Nanobody edits against a cysteine peptidase of the M15 family

The surface this nanobody covers on its target, a cysteine peptidase of the peptidase M15 family, is mostly helical and mixes charged, aliphatic and aromatic side chains. None of these binders was made or assayed; structures and binding effects alike are computed.

Target sequence: MTLGENQEAFMRDVEKLLIYLHINGYYVRGGELERTQAQQEIYYNTGKSKTMQSNHLKRCAIDLHIFKNGVWLQSKQDLQEIGNYWESLNSLNRWGGNFTSFLDTPHFERNC

Starting nanobody, the first lead: QVQLQESGGGLVQPGGSLRLSCAASGFTGEVFLSSWVRQAPGEGREWVSFIILRNGSTYYADSVKGRFTIARDNVKNTLYLLMDSLKSDDTAVYYCAKYVDDGYPYITQYWGQGTQVTVSS

Predicted starting complex, target first:
Amino acid sequence: MTLGENQEAFMRDVEKLLIYLHINGYYVRGGELERTQAQQEIYYNTGKSKTMQSNHLKRCAIDLHIFKNGVWLQSKQDLQEIGNYWESLNSLNRWGGNFTSFLDTPHFERNC
Amino acid sequence: QVQLQESGGGLVQPGGSLRLSCAASGFTGEVFLSSWVRQAPGEGREWVSFIILRNGSTYYADSVKGRFTIARDNVKNTLYLLMDSLKSDDTAVYYCAKYVDDGYPYITQYWGQGTQVTVSS
């Protein structure tokens, strides 16, 4: 699969996630999609990212801020079902709430 | 041609039960989400229940939890809504709706024509 094909497949799965979220009564605000190399260096050097190989650099990750009943859901427990759905869409899909080294609950990616 | 055909609606007394069916044919893409949606007279559409193709997970609106069950038969390509303990507030036209991955760039939503459910004494 080319990088472009991976990016297109990622965005298709984001569309499916948004459909799931909206049907199930969530409201969603977009966060970061593409991250530049310069911004990644800042995040790495300040501890906000543990890698220089973020899928945001490839446009294969997105941050989503998810709300229900006016409440911003940020905990792993509140978002676990959503993360499980995301990971069920493709074997390459990873939700940041399941990361073993750090918790990143807004983060949804295709690991390509 | 894609077709969704609902059936099984009718007039029922409060506390009664119905089983709605949605027969599907003609899809060339992957159905990834199947749902029931209802619309009462003069109101907007309200989602009722949906099921995810890949893992079989089921979801229900709070207003129907514990009373309605969504199910499907992959052999017959039929979606069901089993409705128990029906209330007057459940009176609506019930639609089957499916989201289909028809290949990039399209995800297409398909709707049936609806079946009337009327709950009255």
């Amino acid at each position: 699969m080319t990088l472009g094909e991976n990016q297109e497949a990622f965005m298709r799965d984001v569309e499916k996630l948004l459909i799931y979220l909206h049907i199930n009564g969530y409201y969603v605000r977009g966060g970061e999609l593409e991250r530049t190399q310069a911004q990644q260096e800042i995040y790495y050097n300040t501890g906000k990212s543990k890698t220089m190989q973020s899928n945001h650099l490839k446009r294969c990750a997105i941050d989503l801020h998810i709300f229900k009943n006016g409440v911003w859901l940020q905990s792993k427990q509140d978002l676990q079902e959503i993360g499980n759905y995301w990971e069920s869409l493709n074997s390459l899909n990873r939700w940041g709430g399941n990361f073993t080294s750090f918790l990143d609950t807004p983060h949804f990616e295709r690991n390509c | 041609q894609v077709q969704l055909q609902e059936s099984g609606g009718g007039l029922v007394q409060p506390g009664g039960s119905l089983r709605l069916s949605c027969a599907a044919s003609g899809f060339t893409g992957e159905v990834f989400l199947s749902s029931w949606v209802r619309q009462a007279p003069g109101e907007g559409r309200e989602w009722v229940s949906f099921i995810i193709l890949r893992n079989g997970s089921t979801y229900y609106a709070d207003s129907v939890k514990g009373r309605f069950t969504i199910a499907r038969d992959n052999v017959k390509n039929t979606l069901y809504l089993l409705m128990d303990s029906l209330k007057s507030d459940d009176t609506a036209v019930y639609y089957c709706a499916k989201y289909v991955d028809d290949g990039y760039p399209y995800i297409t939503q398909y709707w049936g024509q609806g079946t009337q459910v009327t709950v009255s004494s």

1. Problem: Binder Phe32, in CDR1, rests against target Lys16. Where does the Phe32→His variant stand relative to the current lead in predicted binding? Solution: Far behind. No reliable pose emerges, but a smaller, more polar ring may be a poor partner for the lysine's hydrocarbon stem.

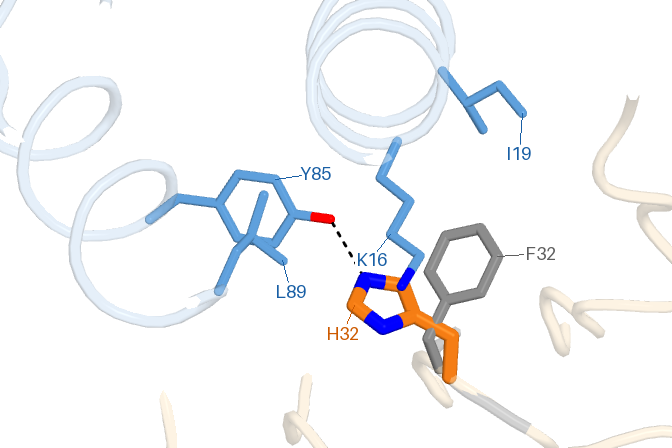
Phe32→His, with the old side chain gray, the new one orange, and target Lys16, Ile19, Tyr85 and Leu89 blue. The close-ups each come from a single predicted structure, whose polar contacts are dashed; the text goes by what most predictions agree on, which may be fewer bonds.

2. Problem: Binder Arg54, in CDR2, touches target Leu89 and hydrogen-bonds to its backbone. What happens to affinity when Arg54→Trp is introduced? Solution: Predicted affinity falls. The variant's placement is uncertain; a bulky, rigid ring may fit this helix end less easily than a flexible chain.

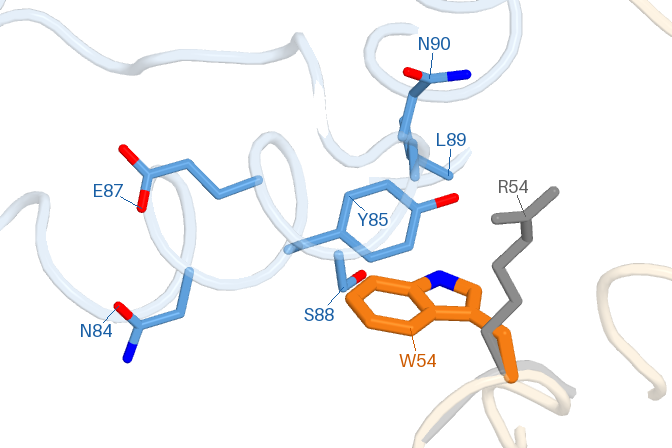
Arg54→Trp, overlaid on the earlier design's pose, near target Tyr85, Ser88, Leu89 and Asn90.

3. Problem: Binder Leu33, in CDR1, contacts target Ile23. What does Leu33→Trp do to the strength of the complex? Solution: It is predicted to weaken it greatly. There is no dependable structure to inspect, though the indole plausibly overfills the space beside Ile23.

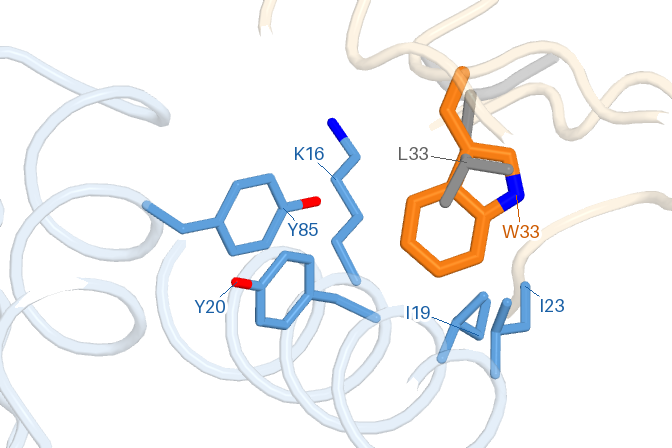
Leu33→Trp, overlaid on the earlier design's pose, near target Ile19, Tyr20 and Ile23.

4. Problem: Binder Ile52, in CDR2, lies against target Tyr85. Does Ile52→Leu improve affinity? Solution: Yes, predicted affinity improves greatly, and this variant becomes the current lead. Leu52 meets both Tyr20 and Tyr85 of the target, and binder Arg54 gains contact with target Ser88. Moving the branch point away from the backbone probably helps the side chain settle against both rings.

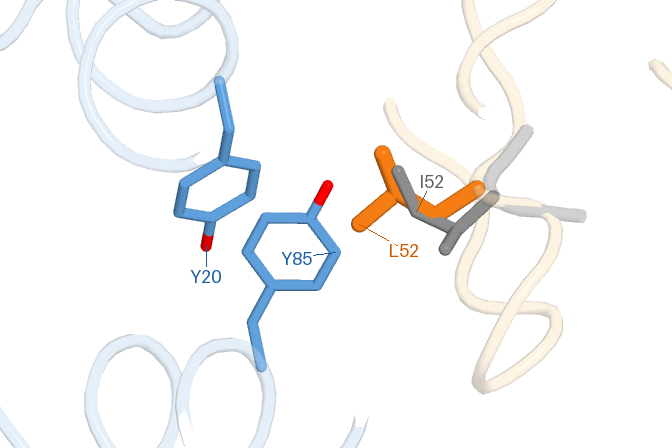
Ile52→Leu beside target Tyr20 and Tyr85.

5. Problem: Binder Phe50, in CDR2, covers target Tyr20, Ile23 and Asn24. Is the Phe50→Lys variant better, worse or the same as the current lead for binding? Solution: Much worse, by prediction. Its binding geometry is unresolved, but replacing a ring with a charge on this largely nonpolar patch is probably costly.

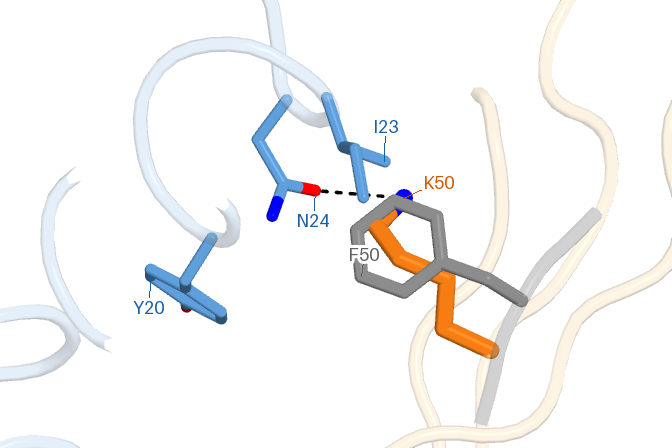
Phe50→Lys beside target Tyr20, Ile23 and Asn24.

6. Problem: Binder Pro105, in CDR3, has no persistent target contact in the current lead. Where does the Pro105→Arg variant stand against that lead? Solution: Ahead in predicted binding, so the edit is kept. Arg105 only grazes target Arg12. Binder Tyr104 trades packing against Arg12 for a backbone hydrogen bond to it, while binder Asp101 comes near the like-charged target Asp13. Removing proline's constraint may let the loop sit more favorably.

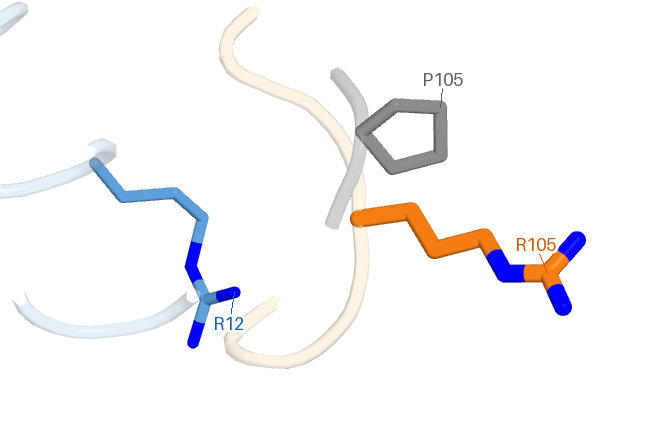
Pro105→Arg beside target Arg12.

7. Problem: Binder Leu53, in CDR2, makes no lasting contact with the target. What happens to affinity with Leu53→Glu? Solution: Computed affinity rises, and the variant becomes the current lead. Glu53 also lacks a steady partner, but neighboring Arg54 gains hydrogen bonds to the backbone of target Ser88 and Leu89. Binder Glu30 loses a salt bridge to target Lys16. The benefit seems indirect, perhaps arising from a shift in CDR2.

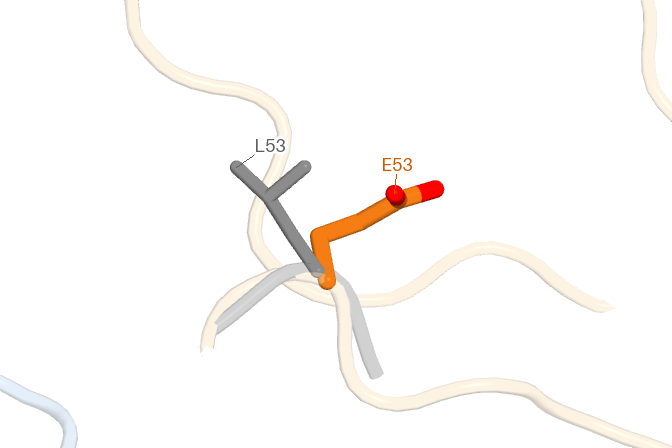
Leu53→Glu, with no target residue near enough to draw.

8. Problem: Binder Arg54 now lies against target Ser88 and Leu89, hydrogen-bonding to the backbone of each. What does Arg54→Ser do to the strength of the complex? Solution: Nothing notable is predicted, and the current lead keeps arginine. Serine touches both residues and hydrogen-bonds to Ser88, which binder Asn55 now also contacts. A long, charged side chain appears unnecessary here.

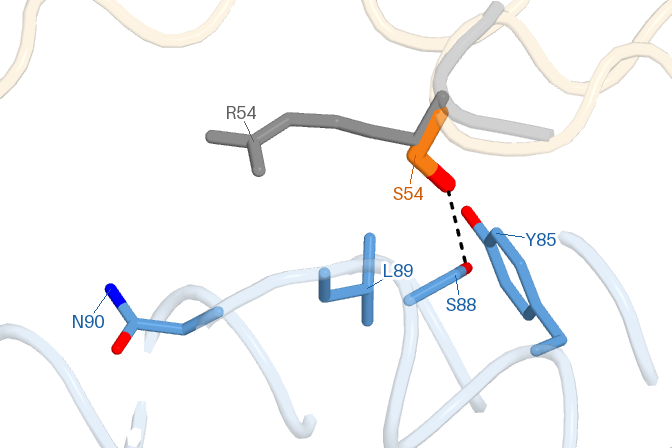
Arg54→Ser beside target Tyr85, Ser88, Leu89 and Asn90.

9. Problem: The ring of binder Phe50 spans target Tyr20, Ile23 and Asn24. Does Phe50→Ser improve affinity? Solution: No, modelled affinity drops sharply. Serine holds no steady contact, and binder Leu33 and Trp47 lose their hold on Ile23. Binder Leu52 and Tyr59 reach Ile23 instead, and binder Glu30 regains its salt bridge to target Lys16, but these apparently cannot replace the ring's packing.

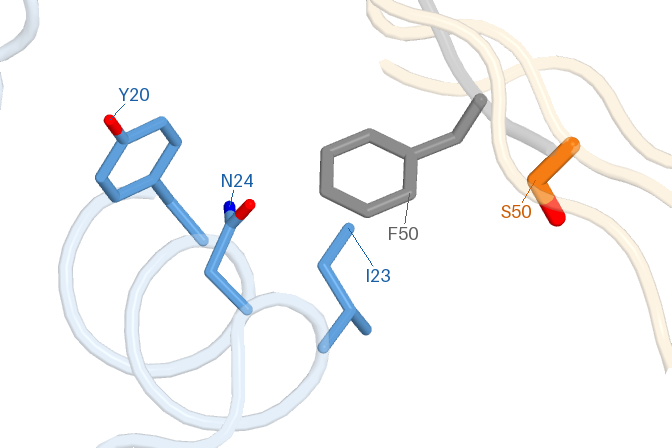
Phe50→Ser beside target Tyr20, Ile23 and Asn24.

10. Problem: Binder Asp101, in CDR3, forms salt bridges with target Arg12 and Lys16, leans on Lys16 and sits near target Asp13. Does the Asp101→Glu variant bind better, worse or the same as the current lead? Solution: It is predicted to bind much worse. Both bridges survive, and binder Arg105 adds one with target Glu8. However, binder Gly103 loses its backbone hydrogen bond to Arg12, and binder Ile107 and Arg54 stop packing against target Lys16 and Ser88, respectively. The extra methylene probably displaces the loop.

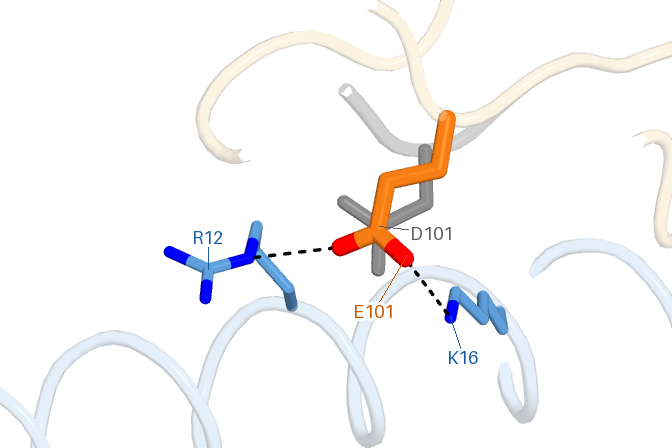
Asp101→Glu beside target Arg12 and Lys16.

11. Problem: Binder Arg54 meets target Ser88 and Leu89 through packing and hydrogen bonds. Where does the Arg54→Gln variant stand relative to the current lead? Solution: Level with it in predicted binding, so the edit is not carried forward. Glutamine keeps the packing without either hydrogen bond, suggesting that those bonds add little on balance.

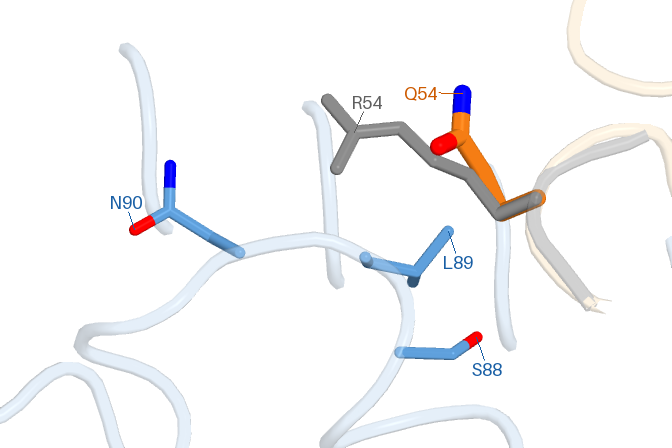
Arg54→Gln beside target Ser88, Leu89 and Asn90.

12. Problem: Binder Asp101 pairs with target Arg12 and Lys16, close to target Asp13. What happens to affinity when Asp101→Lys is introduced? Solution: Predicted affinity falls steeply. No trustworthy pose results, but exchanging two salt bridges for repulsion likely outweighs any attraction to Asp13.

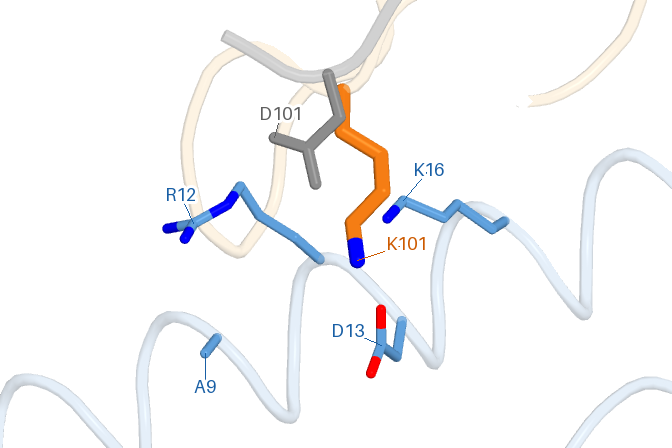
Asp101→Lys, overlaid on the earlier design's pose, near target Ala9, Arg12, Asp13 and Lys16.

13. Problem: Binder Tyr104, in CDR3, hydrogen-bonds through its backbone to target Arg12. What does Tyr104→Ser do to the strength of the complex? Solution: It greatly weakens the modelled complex. Serine keeps that bond, but neighboring Gly103 loses its own to Arg12. The tyrosine ring may help shape the loop, although the contacts alone do not establish this.

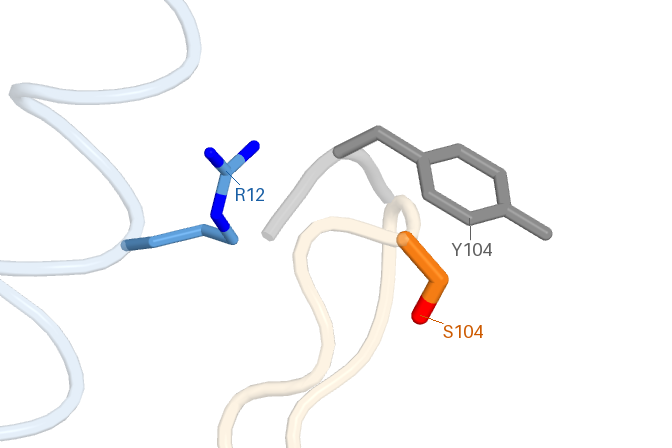
Tyr104→Ser beside target Arg12.

14. Problem: Binder Arg54 rests on target Ser88 and Leu89 and bonds to their backbone. Does Arg54→His improve affinity? Solution: No, predicted affinity drops. Histidine touches only Leu89, and binder Tyr59 loses a hydrogen bond to target Tyr20. Taken with tryptophan, serine and glutamine, this suggests that the position accommodates aromatic rings poorly.

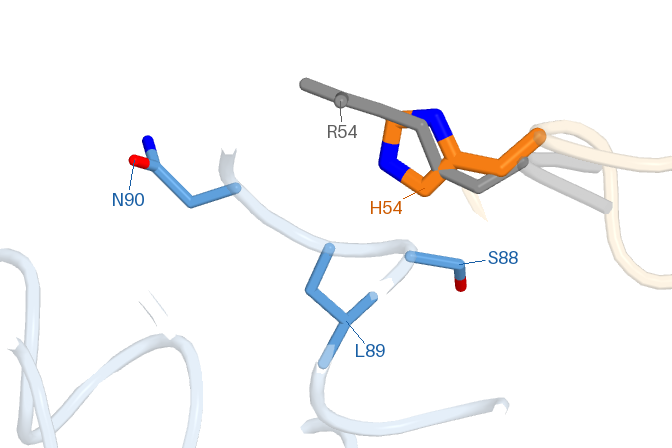
Arg54→His beside target Ser88, Leu89 and Asn90.

15. Problem: Binder Leu52 contacts target Tyr20 and Tyr85. Is the Leu52→Val variant better, worse or the same as the current lead? Solution: Far worse in computed binding. Valine still touches both tyrosines, but binder Phe32 and Arg54 lose packing against target Ile19 and Ser88, respectively, and binder Trp47 loses its hydrogen bond to the backbone of target Ile23. Like isoleucine, valine branches next to the backbone, which may spoil the surrounding fit.

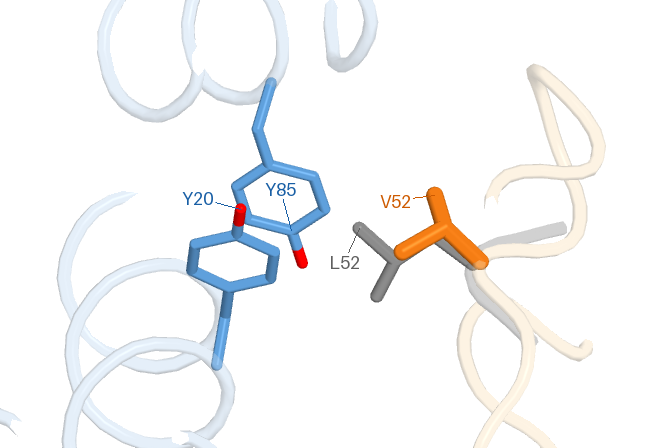
Leu52→Val beside target Tyr20 and Tyr85.

16. Problem: Binder Phe50 sits against target Tyr20, Ile23 and Asn24. Where does the Phe50→Trp variant stand relative to the current lead? Solution: Far behind in predicted binding. Tryptophan retains Ile23 and Asn24 but loses Tyr20. The hydrogen bonds from binder Trp47 to Ile23 and binder Tyr59 to Tyr20 disappear, as does binder Arg54's packing against target Ser88. The larger ring probably pushes its neighbors out of place.

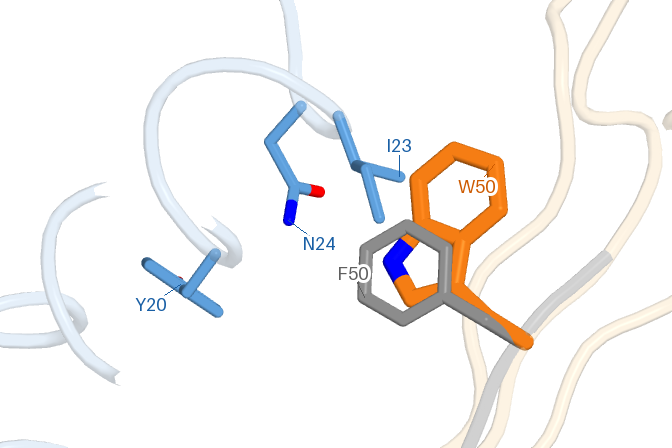
Phe50→Trp beside target Tyr20, Ile23 and Asn24.

The best design overall comes from trial 7 and carries Ile52→Leu, Pro105→Arg and Leu53→Glu. It is predicted to bind far better than the start, with a confidently modelled interface.

Final sequence: QVQLQESGGGLVQPGGSLRLSCAASGFTGEVFLSSWVRQAPGEGREWVSFILERNGSTYYADSVKGRFTIARDNVKNTLYLLMDSLKSDDTAVYYCAKYVDDGYRYITQYWGQGTQVTVSS

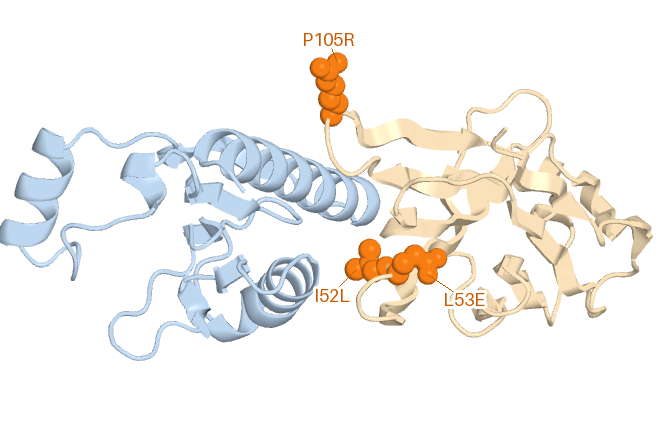
The final complex, with the target pale blue, the binder pale orange and the side chains that differ from the start as orange spheres.

Against the target's Tyr20, Ile23 and Tyr85 patch, the predictions favor closely fitted nonpolar side chains on the binder: phenylalanine at 50 and leucine at 33 and 52, supported by Trp47 and Tyr59. Around target Arg12 and Lys16, they favor binder Phe32, the short acid Asp101, and a CDR3 that keeps Tyr104 and offers backbone hydrogen bonds to Arg12.

At the binder's margins, the predictions prefer glutamate to leucine at 53 and arginine to proline at 105, despite little direct contact, and accept arginine, serine or glutamine at 54. They argue against aromatic rings at 54, tryptophan at 33 or 50, polar replacements at 32 or 50, branching next to the backbone at 52, serine at 104, and a longer or positively charged side chain at 101.